Design review of a minibinder against a ketosynthase domain

A glutamate, its charge set among small alanines on a helix, is the most distinctive residue of this site on the Ketosynthase family 3 (KS3) domain-containing protein from Planctomycetota. The site also takes in a neighbouring strand and a second, largely nonpolar helix. All structures and outcomes here are computational, with each verdict resting on a model of the interface and none on an assay.

Target sequence, possibly a single domain of the protein: MTDIQPDGRGAAAAMEQALGEAGLAPTGTDAEGRPCVHYISAHGTGTKENDSIETRAVKRVFGELAPSIPMSSIKSMMGHLIAAAGAVELITSAMAIKHGMVPPTRNLHHPDPDLDLDYVPNEARPAQVDVALSNNFGFGGQNDTLVISRFED

Starting binder, 65 residues: RDFHERVRFNPLSPNDVTITFTLANGFRVIVALRGPSPAVLERRIRIYRRMALALDRVLREEDAQ

Predicted structure:
Amino acid sequence: MTDIQPDGRGAAAAMEQALGEAGLAPTGTDAEGRPCVHYISAHGTGTKENDSIETRAVKRVFGELAPSIPMSSIKSMMGHLIAAAGAVELITSAMAIKHGMVPPTRNLHHPDPDLDLDYVPNEARPAQVDVALSNNFGFGGQNDTLVISRFED
Amino acid sequence: RDFHERVRFNPLSPNDVTITFTLANGFRVIVALRGPSPAVLERRIRIYRRMALALDRVLREEDAQ
């Protein structure tokens, strides 16, 4: 991870920038009180340092809503070796929207007290997902966030 | 519908680009890129286009089932 900020401000800026371009306020809710984002495909390399920084960034962006947004990483199944897994993550995020299932974080065996968000531990979970984020940190020293959504024409 | 890509440049910040991909089944993907140079930015645009095209193909194949 290049340009890692311990308080998560670089990752937070990437999420805020992508949400702003999508016209979404991160602390906004709909009439039912749901956050504007319903799933986060985490960068989540499985290292304590990265996962703690990403958790802090999500809290920074979504505030009190952060614990109510499921966030998981498929990278734990692929290890740390594949930096170019972005297409798989994007497809996984779109399938969560299409099929209403958020994927798990597998191999989450030793919970860190600093990792206190909803990581969808070990088993996939039904959830209504209309808007997802996909974090891609470290591509050429940049932090990028994609916003994925579906709407009726 | 057809795959569409819209690239918007910020005239006040020339290395800032927003890409909106419109895909099958009503899907939309938005990414904002900030590159150190036009050449790096163009390479990253191509990467995200390939990712969006891969998703678009999966969506079309699944709908054809």

In the starting model, the binder's third strand paired with the target strand carrying Val147 and Ser149, while its first two strands reached the glutamate, Glu21. The binder's helix ran across the target from Asp144, past Leu90 and Ile91, to Lys98. Each variant made one substitution in the working design, meaning the strongest design up to that point, and was compared with it.

1. Changing Arg44 to Gln in the binder's helix left predicted binding essentially unchanged. The arginine had formed a salt bridge with target Asp144 and rested against Phe139 and Gln142. Glutamine gave up those contacts but hydrogen bonded to Asp144, which suggested that a neutral donor could serve this carboxylate about as well as a positive charge. The starting binder remained the working design.

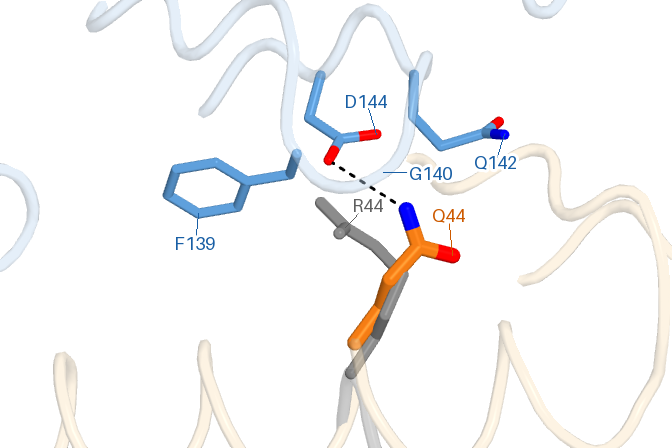
Arg44 to Gln near target Phe139, Gln142 and Asp144, with the old side chain gray, the new one orange and target residues blue. The close-ups each come from a single predicted structure, whose polar contacts are dashed; the text follows the consensus of the predictions, so the two can differ.

2. Glu62 to Phe, near the end of the binder's helix, was predicted to diminish binding. Glutamate had made a salt bridge with target Lys98 and a hydrogen bond with His99. The phenyl ring still lay against the lysine but could form neither bond, and nonpolar contact was apparently a poor exchange for them. Glu62 was kept.

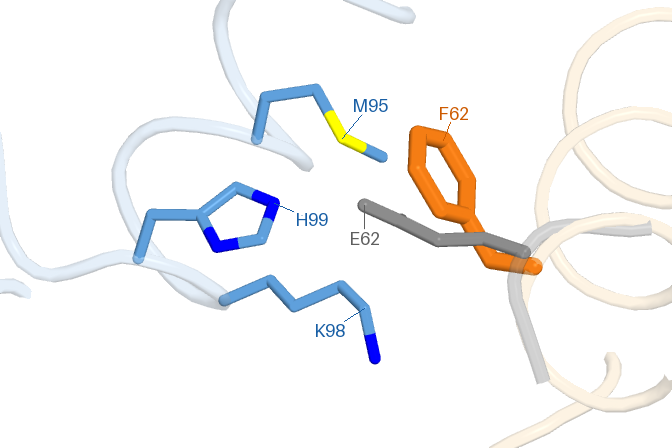
Glu62 to Phe beside target Met95, Lys98 and His99.

3. With Asn10 to Arg, in a binder loop, predicted binding was improved. Asparagine had no consistent contact with the target, whereas the longer, positive arginine formed a salt bridge with Glu21. Elsewhere, binder Asn25 gained a hydrogen bond to target Arg150, and binder Glu62 traded its bond to His99 for contact with Met95. The new charge pair was a plausible cause, though these shifts may have contributed. This variant became the working design.

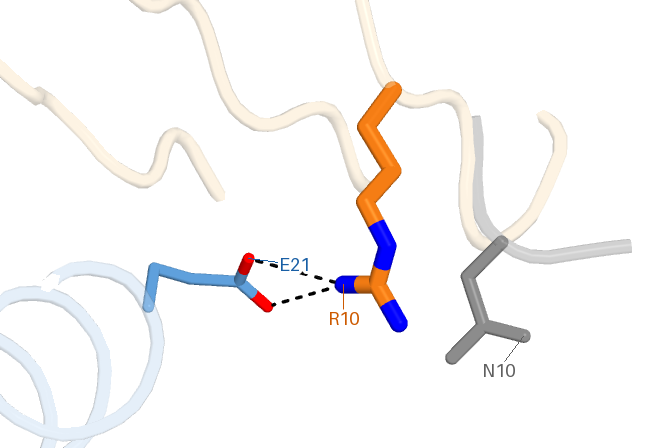
Asn10 to Arg near target Glu21, with the old binder laid onto the new pose.

4. Val29 to Trp, in the binder's third strand, greatly reduced predicted binding. Valine had fitted against target Leu90, Leu146 and Ile148, where the target's helix and strand meet. With tryptophan the complex could not be modelled reliably, so there were no new contacts to read. The likeliest explanation was that the indole was too large for this nonpolar space. Val29 stayed.

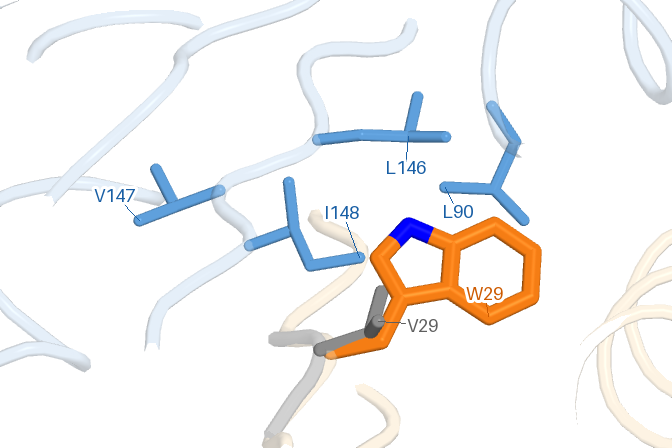
Val29 to Trp among target Leu90, Leu146, Val147 and Ile148.

5. Predicted binding was about the same after Ala32 to Leu, further along that strand. Alanine had touched only target Gln17; leucine also reached Ala14 and Ala18, and its backbone hydrogen bonded to Thr145. Binder Arg34 added a backbone bond to target Asn143, but binder Phe27 and Val29 lost contact with Ile148 and Leu146, respectively. Gains at one end of the strand may have offset losses at the other, and the substitution was not adopted.

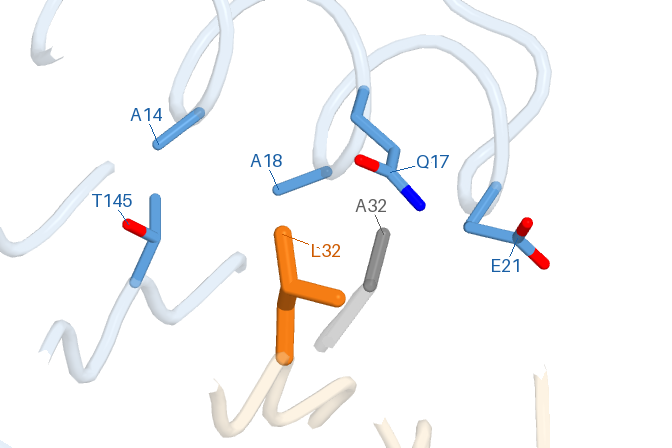
Ala32 to Leu facing target Ala14, Gln17, Ala18 and Thr145.

6. Leu55 to Val, in the binder's helix, reduced predicted binding. Leucine had spanned target Leu90, Ile91 and Ala94, and the shorter valine no longer reached Ala94. Binder Leu33 also lost contact with target Asp144, while binder Glu62 recovered its bond to His99. Incomplete coverage of the nonpolar patch probably explained the result, perhaps with valine's weaker preference for helices. Leu55 was retained.

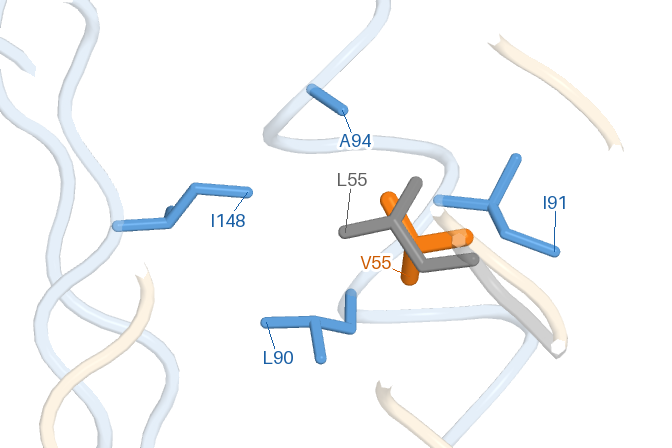
Leu55 to Val against target Leu90, Ile91, Ala94 and Ile148.

7. Replacing a branched side chain in the third strand, Ile30 to Ser, was predicted to diminish binding. Isoleucine had rested on target Glu21 and Ala22. Serine preserved the backbone hydrogen bond to Val147 but made neither side-chain contact, and a hydrogen bond gained between binder Thr18 and target Glu21 did not compensate. The position appeared to need nonpolar bulk as well as strand pairing, and the working design kept Ile30.

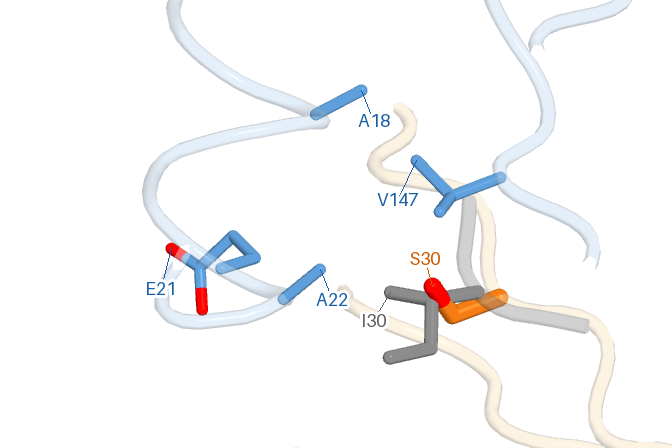
Ile30 to Ser near target Ala18, Glu21, Ala22 and Val147.

8. For Phe27 to Leu, near the start of the third strand, predicted binding was reduced. The ring had contacted target Ala94, Ile97, Ile148 and Arg150. Leucine held on to the nonpolar residues but lost Arg150, and binder Asn25 lost its hydrogen bonding to that arginine too. A flat aromatic face can lie against an arginine side chain, and it may have steadied this corner in a way leucine could not. Phe27 stayed.

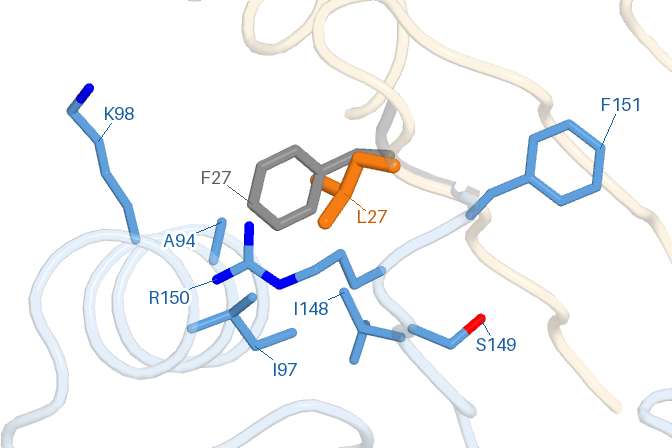
Phe27 to Leu among target Ala94, Ile97, Ile148 and Arg150.

9. Ile30 to Val made no appreciable difference to predicted binding. Valine kept the contacts with target Glu21 and Ala22 and the backbone bond to Val147, and it also touched Ala18. Nearby, binder Ala32 gained contact with target Ala18 and Thr145, while binder Phe27 slipped off Ile148. Set beside the serine result, this suggested that a branched nonpolar group mattered more than its exact length. The working design was not altered.

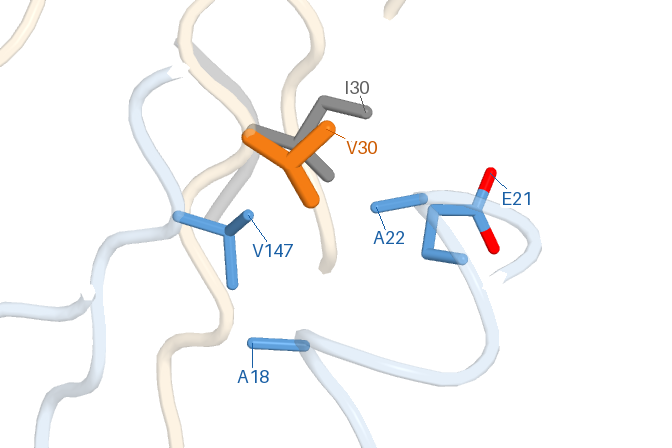
Ile30 to Val beside target Ala18, Glu21, Ala22 and Val147.

10. Phe27 to His was predicted to diminish binding sharply. Histidine kept the contact with target Arg150 but lost Ala94, Ile97 and Ile148, the reverse of leucine's pattern. Binder Asn25 again lost its bonds to Arg150, and gains elsewhere, including a salt bridge from binder Arg8 to target Glu21, did not make up the deficit. The larger penalty implied that filling the nonpolar pocket was this position's main job, one poorly suited to a polar ring. Phe27 was kept.

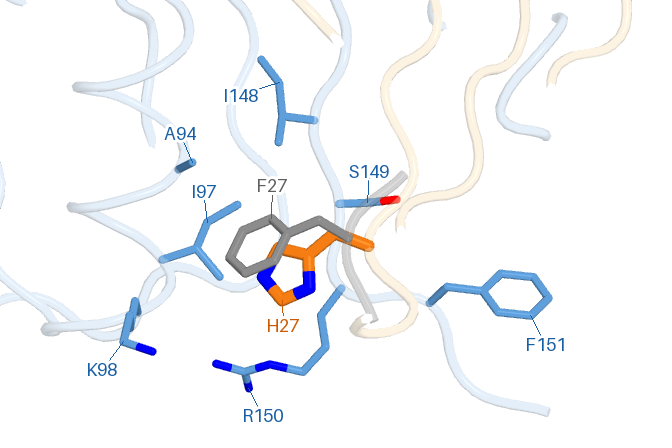
Phe27 to His among target Ala94, Ile97, Ile148 and Arg150.

11. Shortening a side chain on the binder's helix, Arg44 to Ala, reduced predicted binding. In the working design, arginine lay against target Gln142 and formed a salt bridge with Asp144. Alanine only grazed Gln142 and offered nothing to the carboxylate. Since glutamine had been tolerated in the starting binder, the cost probably came from losing a polar partner for Asp144, or simply the length to reach it. Arg44 remained.

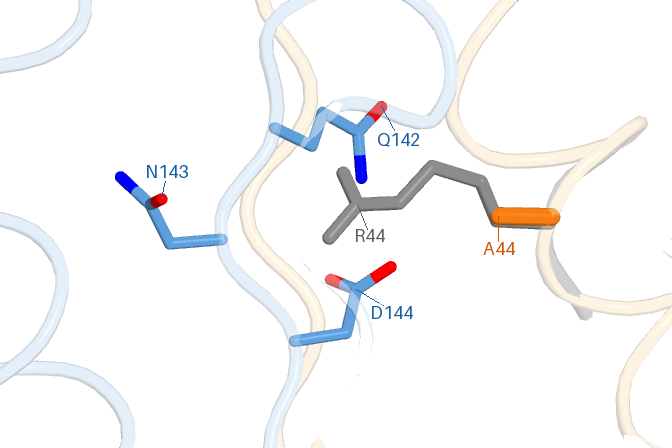
Arg44 to Ala near target Gln142, Asn143 and Asp144.

12. Ala32 to Trp left predicted binding effectively unchanged. Like leucine, tryptophan extended the contact from target Gln17 to Ala14 and Ala18, with a backbone bond to Thr145, and binder Phe27 again lost Ile148. The side chain that was so poorly tolerated at binder position 29 was accommodated here, presumably because this spot was more open. Extra contact brought no net gain, and Ala32 stayed.

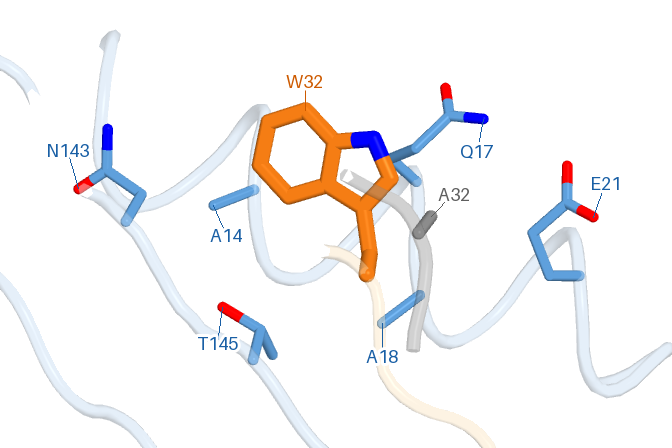
Ala32 to Trp over target Ala14, Gln17, Ala18 and Thr145.

13. Predicted binding was reduced by Arg44 to Met. Methionine is long and flexible, yet it made only glancing contact with target Phe139, Gln142 and Asp144, and the salt bridge was gone. Length alone therefore seemed insufficient. Arginine and glutamine could both donate a hydrogen bond to Asp144, whereas alanine and methionine could not, the simplest account of the whole series. The arginine was retained.

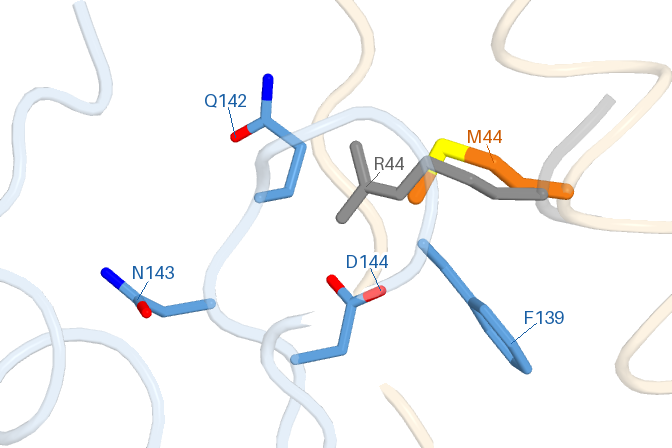
Arg44 to Met beside target Phe139, Gln142 and Asp144.

14. Met51 to Gln, in the middle of the binder's helix, was predicted to boost binding. Methionine had touched target Gly86, Ala87 and Leu90, and glutamine kept only the first two. Around target Glu21, binder Arg6 and Arg8 took over the salt bridging from Arg10, and binder Thr18 gained contact with Gln17. The local contacts did not explain the gain, which may have reflected a small change in how the whole binder sat. This variant became the working design, carrying Arg10 and Gln51.

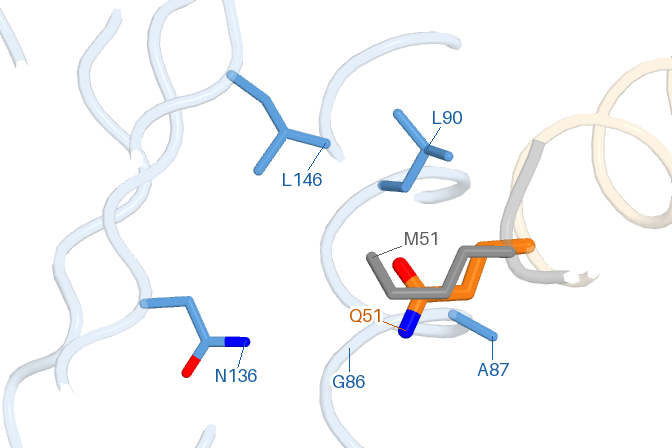
Met51 to Gln near target Gly86, Ala87, Leu90 and Asn136.

15. Arg28 to Leu, in the third strand, reduced predicted binding. The backbone bond to target Ser149 survived, but leucine lost the contact that arginine had made with Phe151. Binder Arg6 also lost its salt bridge with target Glu21. Arginine's long chain and flat, charged tip suit an aromatic neighbour, so greater hydrophobicity probably could not replace that fit. Arg28 was kept.

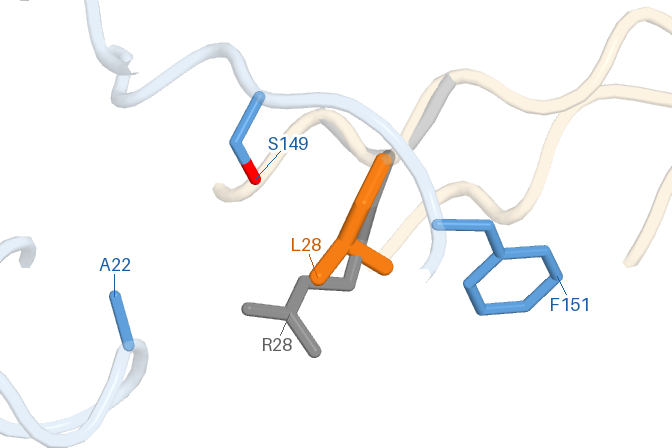
Arg28 to Leu near target Ala22, Ser149 and Phe151.

16. A charge reversal in the binder's first strand, Arg8 to Glu, left predicted binding about where it was. Arginine had lain against target Glu21 and formed a salt bridge with it, while glutamate made no lasting contact. Binder Arg6 lost its bridge as well, and binder Ala32 its backbone bond to Thr145, but Arg10 paired with Glu21 again. That replacement may have cushioned the change. The substitution was not carried forward.

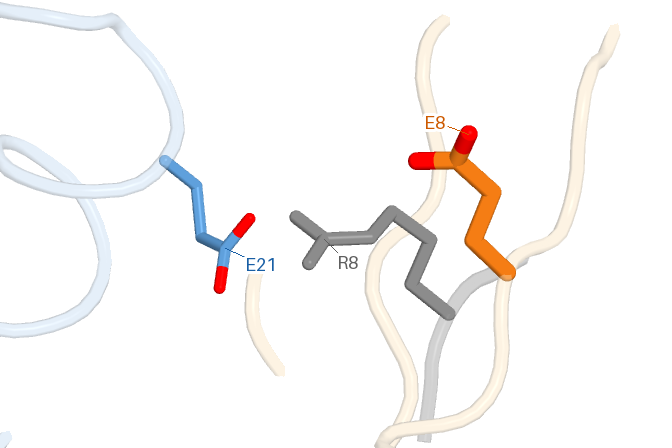
Arg8 to Glu near target Glu21.

17. After Leu59 to Met, late in the binder's helix, predicted binding was essentially unchanged. Leucine had only brushed target Met95 and Lys98, whereas the unbranched methionine settled against both and reached Ala94. The fuller contact brought no evident benefit, possibly because it lay toward the rim of the nonpolar patch. The working design kept Leu59.

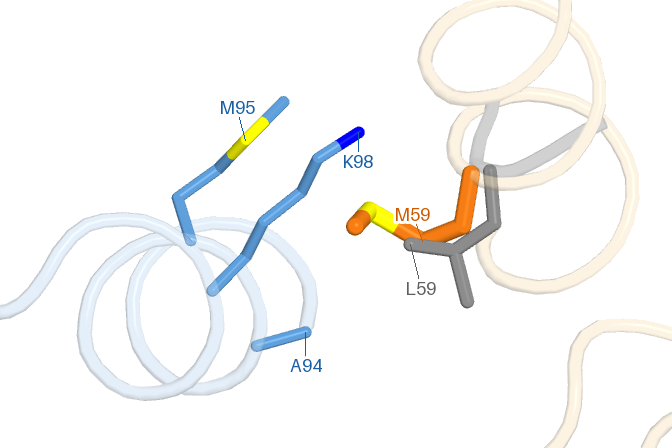
Leu59 to Met against target Ala94, Met95 and Lys98.

18. Leu33 to Met, in the third strand, had no clear effect on predicted binding. Both side chains rested against target Asp144, and no other contact changed. The two are similar in size and neither can pair with a carboxylate, so they probably provided equivalent cover. Leu33 stayed.

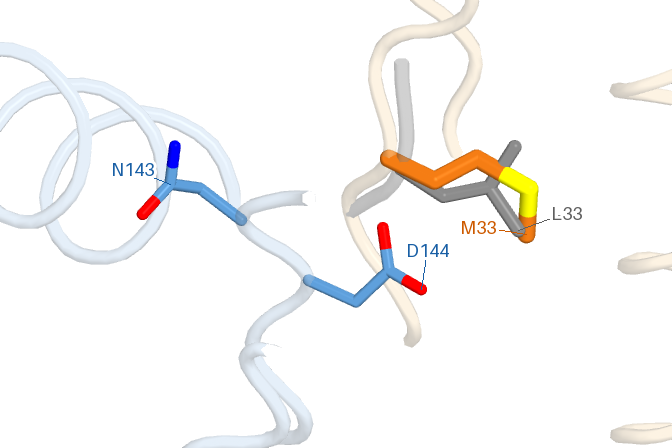
Leu33 to Met beside target Asn143 and Asp144.

19. With Arg6 to His in the first strand, predicted binding was about the same. The shorter, mostly neutral histidine lost the salt bridge to target Glu21 and found no regular partner. At target Gln17, a hydrogen bond from binder Arg34 appeared as contact from binder Thr18 disappeared. Binder Arg8 still paired with Glu21, which suggested that Arg6 was dispensable. The working design stood.

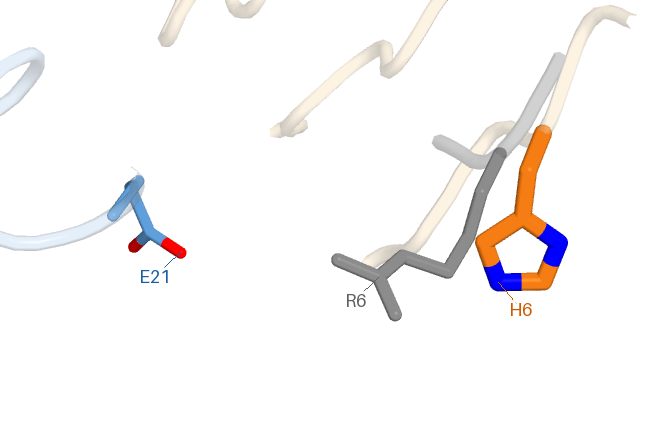
Arg6 to His near target Glu21.

The best design overall was variant 14, which combined Asn10 to Arg with Met51 to Gln. Its predicted binding was greatly improved over the start, and its interface was modelled with confidence.

Final binder: RDFHERVRFRPLSPNDVTITFTLANGFRVIVALRGPSPAVLERRIRIYRRQALALDRVLREEDAQ

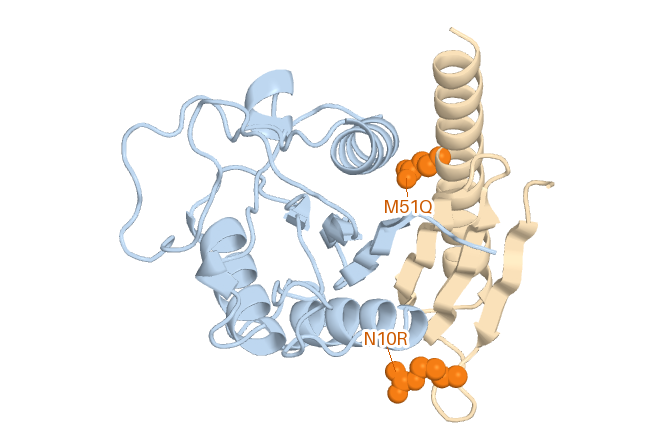
The whole final complex, with the target pale blue, the binder pale orange and the side chains that differ from the start shown as orange spheres.

For this target, the predictions favor a binder strand paired by backbone bonds to Thr145, Val147, Ser149 and Phe151, with closely fitted side chains on both faces. Binder position 27 did best with phenylalanine, which reached both the nonpolar pocket and target Arg150. Position 29 suited a compact valine, position 30 isoleucine or valine, and position 28 an arginine against target Phe151.

On the binder's helix, they favor a hydrogen bond donor at position 44 for target Asp144, leucine at 55 across Leu90, Ile91 and Ala94, and glutamate at 62 for Lys98. Glutamine was preferred to methionine at 51, for reasons the contacts left open. Target Glu21 appeared to want an arginine within reach, with binder positions 6, 8 and 10 each able to supply one.

The changes to avoid, by these predictions, are above all tryptophan at binder position 29 and histidine at 27, followed by leucine at 27 or 28, serine at 30, valine at 55 and nonpolar residues at 44 or 62. Larger side chains at 32 and methionine at 33 or 59 were tolerated without any predicted gain in binding.